# Fitting a helical minibinder to a RusA endonuclease

The target, a bacterial RusA family crossover junction endodeoxyribonuclease: MIEFTIPGEPTGKARPVVTKTGAFTPKKTVLYENLVKTVYSGEILDGFLEANIKAYYAIPKSKPKNKKELMKQGVIRPDKKPDCDNVAKIILDALNGIAYADDKQVVRLTVEKWYSDKPRVEVVLSSVLGRCVFNDH

The starting binder, 77 residues long: QEEDEDEIEELEEILEQYEEMLEVLRELQKKLEAAGGKGSSAKRRKKRAQIKAIIKMLEEEIKEVKRALKKFKEDHQ

Here is the predicted structure of the unmutated complex.
Amino acid sequence: MIEFTIPGEPTGKARPVVTKTGAFTPKKTVLYENLVKTVYSGEILDGFLEANIKAYYAIPKSKPKNKKELMKQGVIRPDKKPDCDNVAKIILDALNGIAYADDKQVVRLTVEKWYSDKPRVEVVLSSVLGRCVFNDH
Amino acid sequence: QEEDEDEIEELEEILEQYEEMLEVLRELQKKLEAAGGKGSSAKRRKKRAQIKAIIKMLEEEIKEVKRALKKFKEDHQ
Repeated sequence: MIEFTIPGEPTGKARPVVTKTGAFTPKKTVLYENLVKTVYSGEILDGFLEANIKAYYAIPKSKPKNKKELMKQGVIRPDKKPDCDNVAKIILDALNGIAYADDKQVVRLTVEKWYSDKPRVEVVLSSVLGRCVFNDH
Repeated sequence: QEEDEDEIEELEEILEQYEEMLEVLRELQKKLEAAGGKGSSAKRRKKRAQIKAIIKMLEEEIKEVKRALKKFKEDHQ
């Protein structure tokens, strides 16, 4: 079992920022993928894997105080992008050749979205060992 | 016009996120330099180089975002 935390708000695919005077596309996706690769300090994992991802989004500054408190408590959950599948895709793709040879080794995936005053993504990678356990005789 | 202000605000939020990421990366860099007393392993040297490269990329991107923000705001008078 390997645990690691990626600092910063869950990151999705970059989009152009467009005004009447021009367009600019931030490189946030590339930067985030490189950050994921750098934060991972474990070995390359062989065999079947399970991934558990908890994505902690920043609490919006514009919300009323009582709603901010409900967000901290986990009563109000994120209904904003990036979606669960996009969070997983970016992280699992970034870990190819880093945590495992190929993300097809990941046979179970859990993704949760939460608000927090400490935005981050927590990742747990575990070996899937279940078959030998069931043949107990 | 008001749509442009929403786009500018989004870019400002991205800049704040970048500044927070940079702060975390600099702390990580300090920790790795402090831990590397006796002849560091090849793995540790590689990690330091990776963090240095990301910090450089992030500093360059912060400059580009600031330049874009300046351009977008000046054309609003």

The binder lays two helices across an extended site. At one end are the target strands bearing Val17, Thr19 and Phe24, joined by a loop through Lys20 and Thr21. Pro26 and Lys27 then lead into a target helix that presents Lys28, Leu31, Asn34, Leu35 and Thr38.

All structures and binding changes here are computed predictions, not measurements. Each trial mutates the parent, meaning the best design so far.

## The strands and their surroundings

Trial 1, Glu7→Asp + Val65→Ile, is predicted to impair binding. On the binder's first helix, the shorter Asp7 keeps the salt bridge to target Arg15 but loses a hydrogen bond to the target's Val18 backbone. On the second, Ile65 touches target Phe24 as valine does. Neither mutation can be blamed alone.

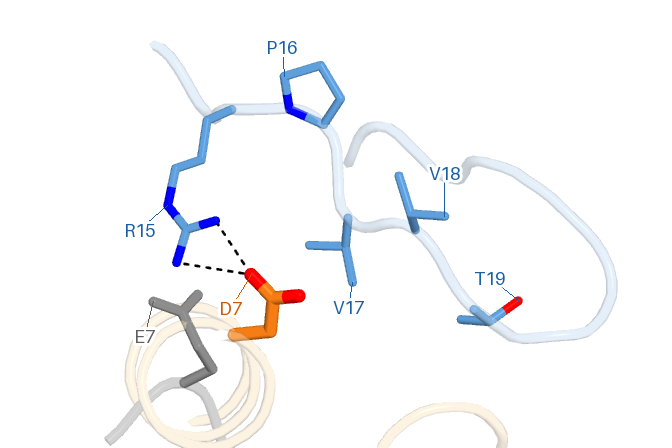
Glu7→Asp near target Arg15, Val17 and Val18, with the old side chain gray, the new one orange and target residues blue. The close-ups each come from a single predicted structure, whose polar contacts are dashed; a bond that most other predictions lack is treated as absent in the text.

In trial 2, Asp75→Met is predicted to be neutral. Either side chain, near the binder's C-terminus, rests against target Thr21, suggesting that this contact needs no charge. The starting design remains the parent.

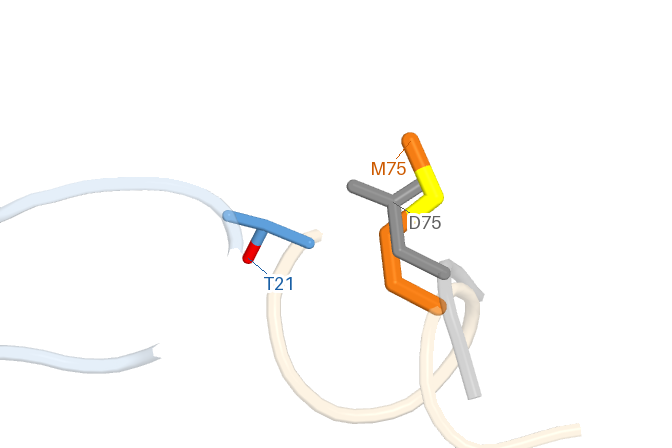
Asp75→Met beside target Thr21.

With Leu25→Ile + Lys71→Glu in trial 3, the modelled interface improves, and both are carried forward. Binder residue 25 still meets target Leu35. Where Lys71 only grazes target Thr21, Glu71 hydrogen-bonds to the target's Thr19, Thr21 and Lys20 backbone. A carboxylate suits these hydroxyl and amide donors, making it the likelier contributor, though its effect is not isolated.

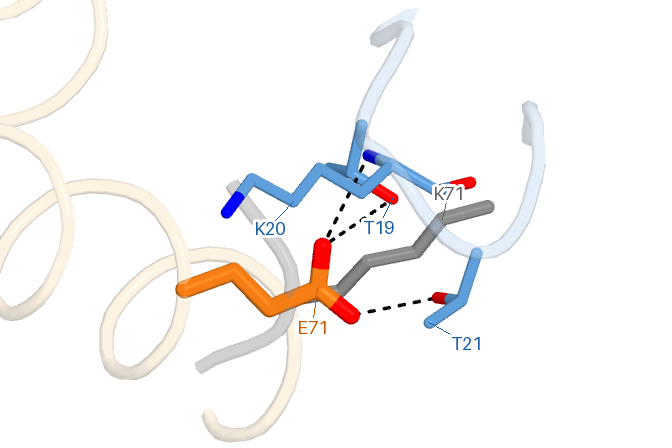
Lys71→Glu with target Thr19, Lys20 and Thr21.

## Around target Leu31 and the preceding loop

Trial 4 makes Glu16→Arg + Ile54→Phe, and predicted affinity increases. Binder residue 16 has no stable target contact in either form. On the second helix, Ile54 touches target Asn34, whereas Phe54 also reaches target Leu31 and Leu35. The larger ring plausibly buries more of this hydrophobic surface. Both mutations join the parent.

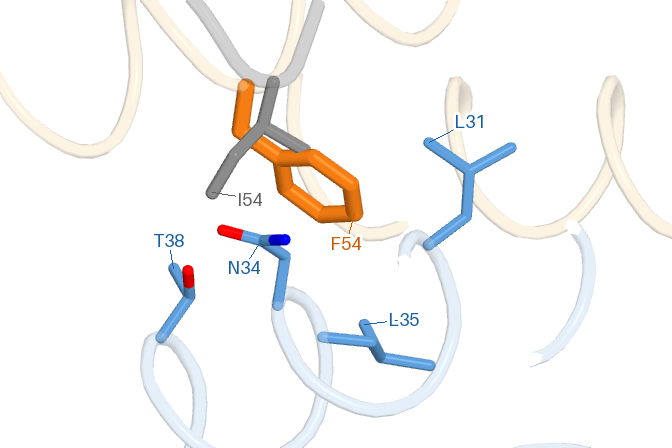
Ile54→Phe against target Leu31, Asn34, Leu35 and Thr38.

After Tyr18→His + Glu61→Met in trial 5, the modelled interface deteriorates sharply. Binder Tyr18 hydrogen-bonds to the backbone of target Lys27 and Lys28; the shorter histidine retains only its contact with target Leu31. Binder Met61 still lies against the loop but cannot form glutamate's salt bridge to target Lys27. Either loss of polar pairing could matter.

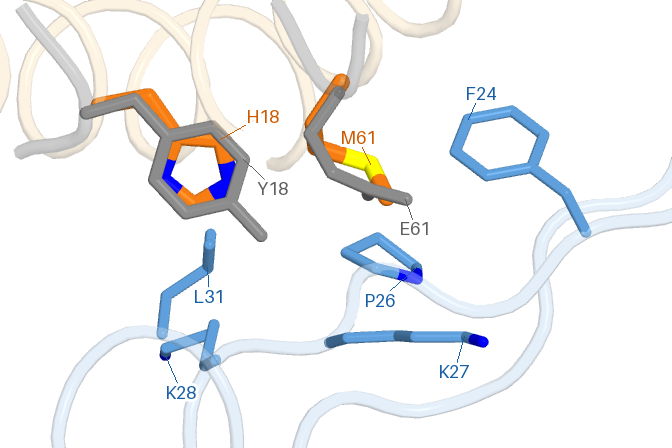
Tyr18→His + Glu61→Met around target Pro26, Lys27, Lys28 and Leu31.

Glu61→Asp, in trial 6, leaves predicted affinity about the same and is not kept. The shorter acid preserves the salt bridge to target Lys27, adding a bond to that residue's backbone and a contact with target Pro26. Either acid appears to fit.

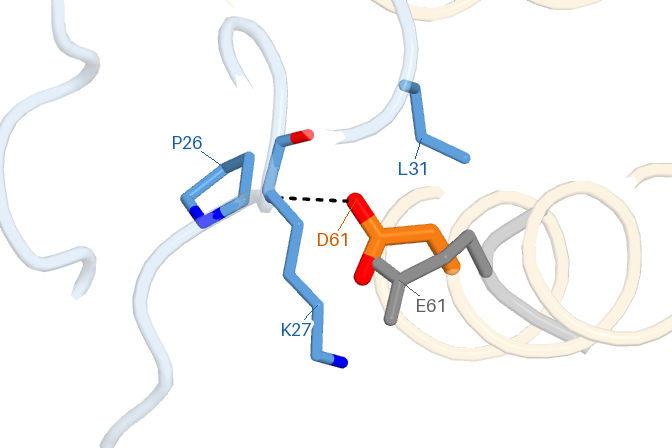
Glu61→Asp beside target Pro26, Lys27 and Leu31.

The trial 7 variant, Ile14→Gly + Gln50→Asn, is predicted to bind worse. Glycine removes the binder side chain covering target Pro26 and Lys28, and it generally destabilizes helices. Asn50 gives up only a glancing contact with target Lys37 and Thr38, so position 14 is the more probable cause.

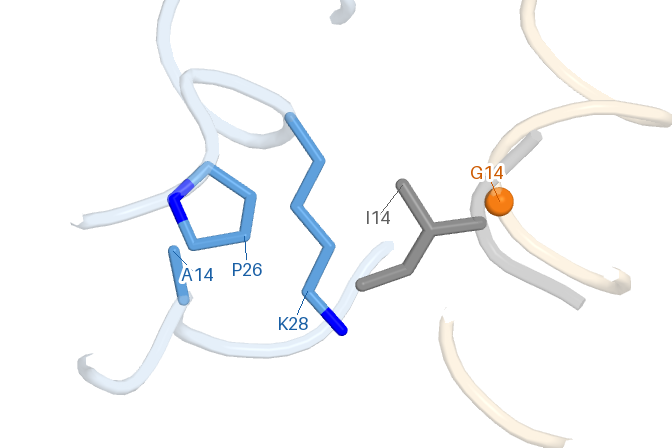
Ile14→Gly near target Pro26 and Lys28.

## The edges of the site

Glu7→Pro + Lys47→Arg is predicted to be deleterious in trial 8. Binder Arg47 reproduces lysine's hydrogen bonds to the backbone of target Thr38 and Tyr40. Pro7 loses the salt bridge to target Arg15 and may distort the binder's first helix, which offers the readier explanation.

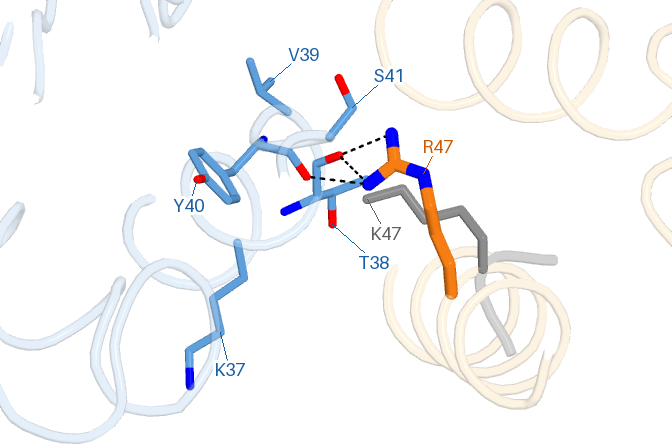
Lys47→Arg alongside target Thr38 and Tyr40.

Trial 9 tests Glu64→Ala, which is predicted to be neutral. Alanine settles against target Phe24, which glutamate hardly reaches, but this small contact seems to add little. The parent keeps Glu64.

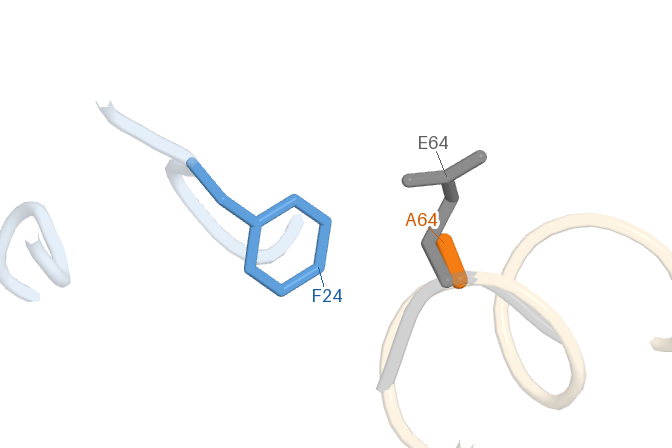
Glu64→Ala beside target Phe24.

With Gln50→His + Asp75→Tyr in trial 10, predicted binding is essentially unchanged. Binder His50 contacts target Asn34 and hydrogen-bonds to target Thr38, while Tyr75 stays against target Lys20 without aspartate's salt bridge. Gain and loss may cancel, or both may be minor. Neither mutation is retained.

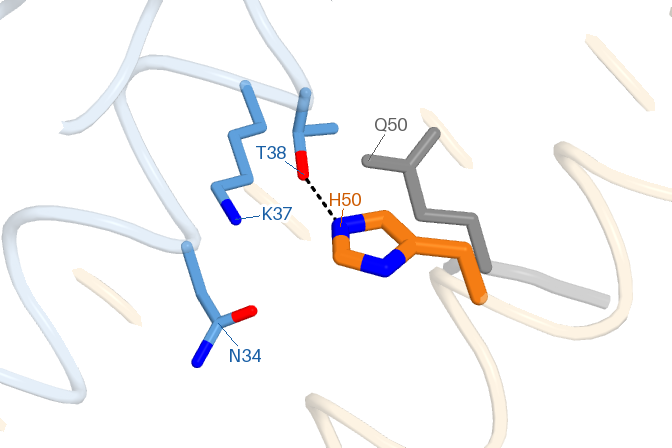
Gln50→His near target Asn34, Lys37 and Thr38.

## Across the target's helix and strands

In trial 11, Ile25→Lys + Leu28→Arg is predicted to impair binding severely. The parent's two aliphatic side chains cover target Leu35, Thr38 and Val39. Their replacements find hydrogen bonds to target Asn34 and Thr38 but abandon the leucine and valine. Those bonds probably cannot repay the cost of putting charges against a largely nonpolar patch.

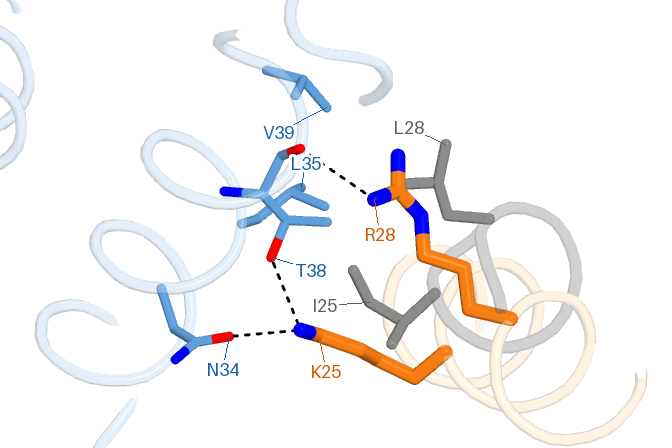
Ile25→Lys + Leu28→Arg facing target Asn34, Leu35, Thr38 and Val39.

Trial 12 introduces Met21→Leu + Ala68→Glu, and predicted affinity decreases. Binder residue 21 shifts from target Leu31 and Tyr32 to Leu35, and nearby binder contacts with target Thr38 and Val39 disappear. Glu68 gains a hydrogen bond to target Thr19. Branched leucine may fit less well than flexible methionine, or the new charge may sit poorly against target Phe24.

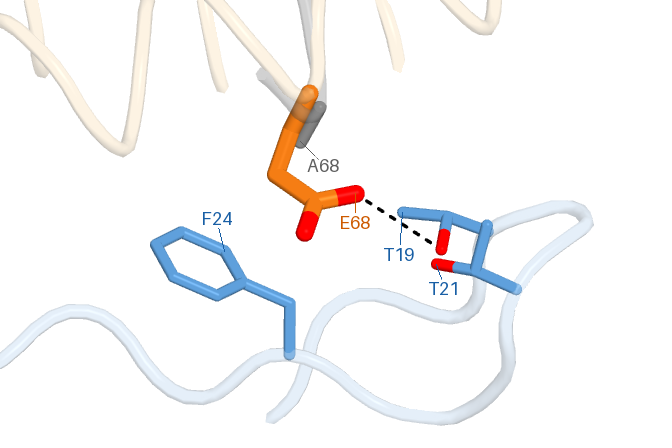
Ala68→Glu among target Thr19, Thr21 and Phe24.

With Ile14→Gln + Phe72→Tyr in trial 13, the modelled interface deteriorates. Binder Gln14 still touches target Pro26 and Lys28, but with a more polar side chain. Tyr72 trades contact with target Val17 for a hydrogen bond to the target's Val18 backbone. Either could weaken hydrophobic burial, and binder Tyr18 and Glu61 also lose polar links to target Lys27.

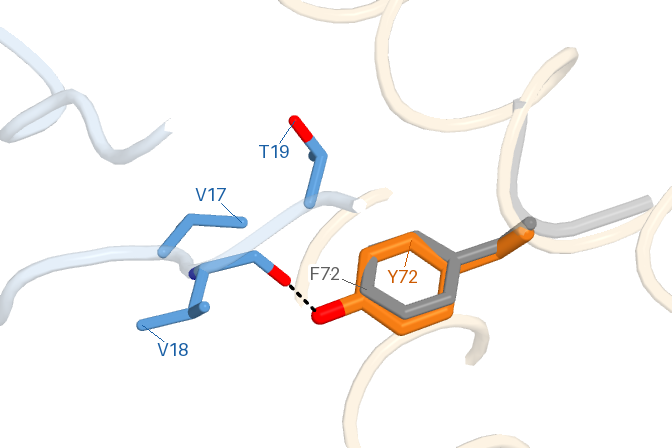
Phe72→Tyr beside target Val17, Val18 and Thr19.

Ile25→Ala, in trial 14, is predicted to be beneficial and enters the parent. Alanine gives up isoleucine's contacts with target Leu35 and Thr38, but binder Val24 now reaches the former and binder Leu28 the latter. Binder Lys47 also gains a hydrogen bond to the target's Lys37 backbone. Less bulk at position 25 apparently lets its neighbours fit more closely.

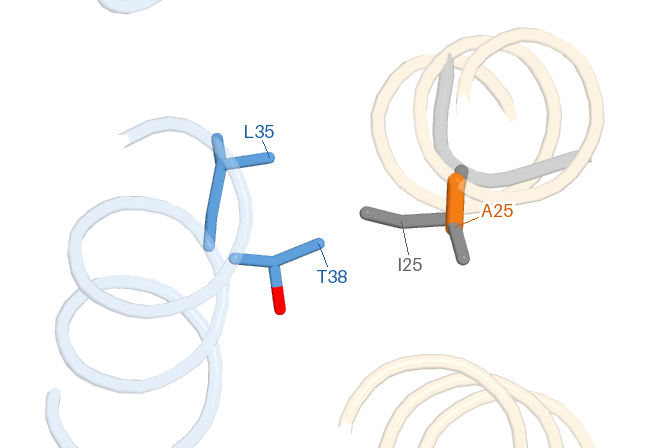
Ile25→Ala opposite target Leu35 and Thr38.

Trial 15, Glu27→Met + Val65→Ile, is predicted to be neutral, so the parent stands. Binder residue 27 has no persistent target partner either way. Ile65 gains packing against target Phe24 and Pro26, while binder Glu61 loses its salt bridge. This tolerance of Ile65 hints that Asp7 is the liability in trial 1, although the parents differ.

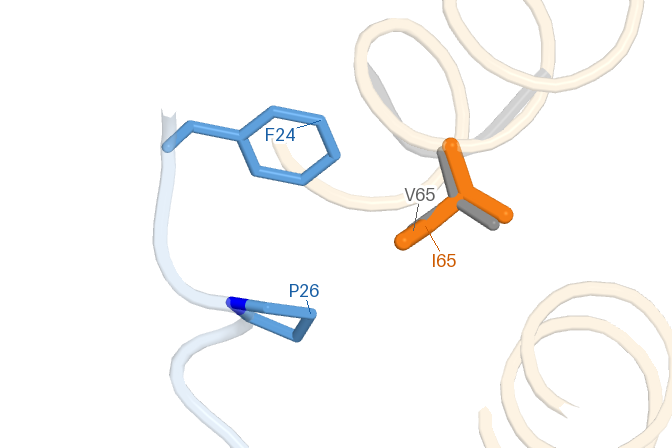
Val65→Ile near target Phe24 and Pro26.

The trial 16 variant, Leu11→Lys + Phe54→Ala, is predicted to bind far worse. Binder Lys11 loses leucine's contact with target Val17. Ala54 merely brushes target Thr38, whereas the ring spans target Leu31, Asn34, Leu35 and Thr38. Removing hydrophobic packing in two places probably explains the drop, but their shares cannot be separated.

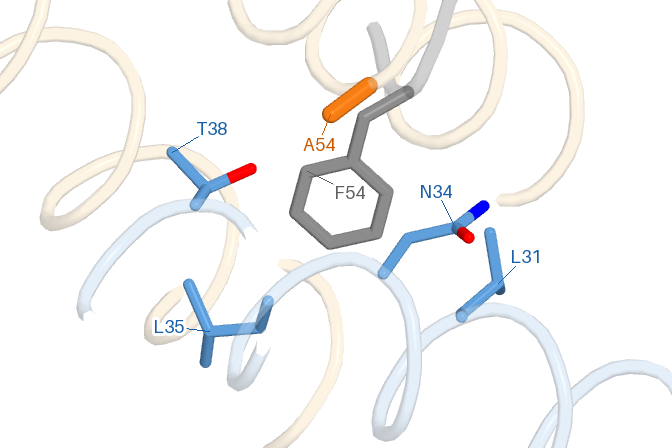
Phe54→Ala facing target Leu31, Asn34, Leu35 and Thr38.

## The interface as a whole

The best design comes from trial 14 and is predicted to bind far better than the start. It carries Glu16→Arg + Leu25→Ala + Ile54→Phe + Lys71→Glu.

Its sequence: QEEDEDEIEELEEILRQYEEMLEVARELQKKLEAAGGKGSSAKRRKKRAQIKAFIKMLEEEIKEVKRALKEFKEDHQ

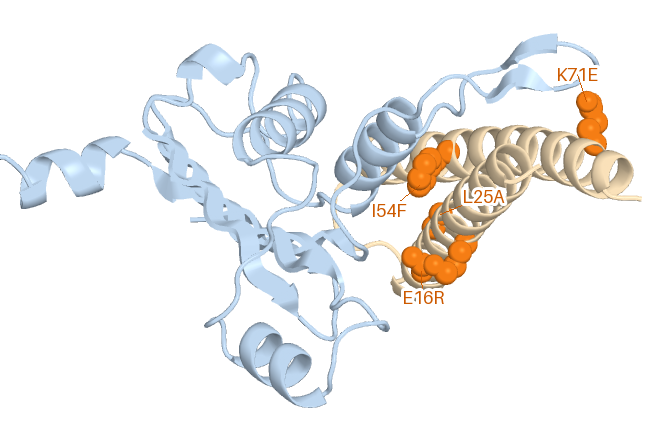
The final complex, with the target pale blue, the binder pale orange and side chains that differ from the start as orange spheres.

The predictions favor a nonpolar binder face along the target helix, with aromatic Phe54 accompanied by Met21, Val24 and Leu28, and a small residue at 25. Binder Leu11, Ile14 and Phe72 extend this hydrophobic cover to target Val17 and Pro26.

Around that face, the favored binder side chains are polar: Tyr18 for the backbone of target Lys27 and Lys28, either acid at 61 for target Lys27, Glu71 for target Thr19 and Thr21, and Lys47 for the backbone at the target helix's end. Most of these preferences are inferred from paired mutations; only the predicted gain from Ala25 is isolated.

The predictions disfavor charges at binder positions 11, 25 and 28, glycine or proline in the first helix's contact face, and smaller replacements for Tyr18 or Phe54. Added contacts at binder positions 50, 64 and 65 bring no net predicted gain in these variants.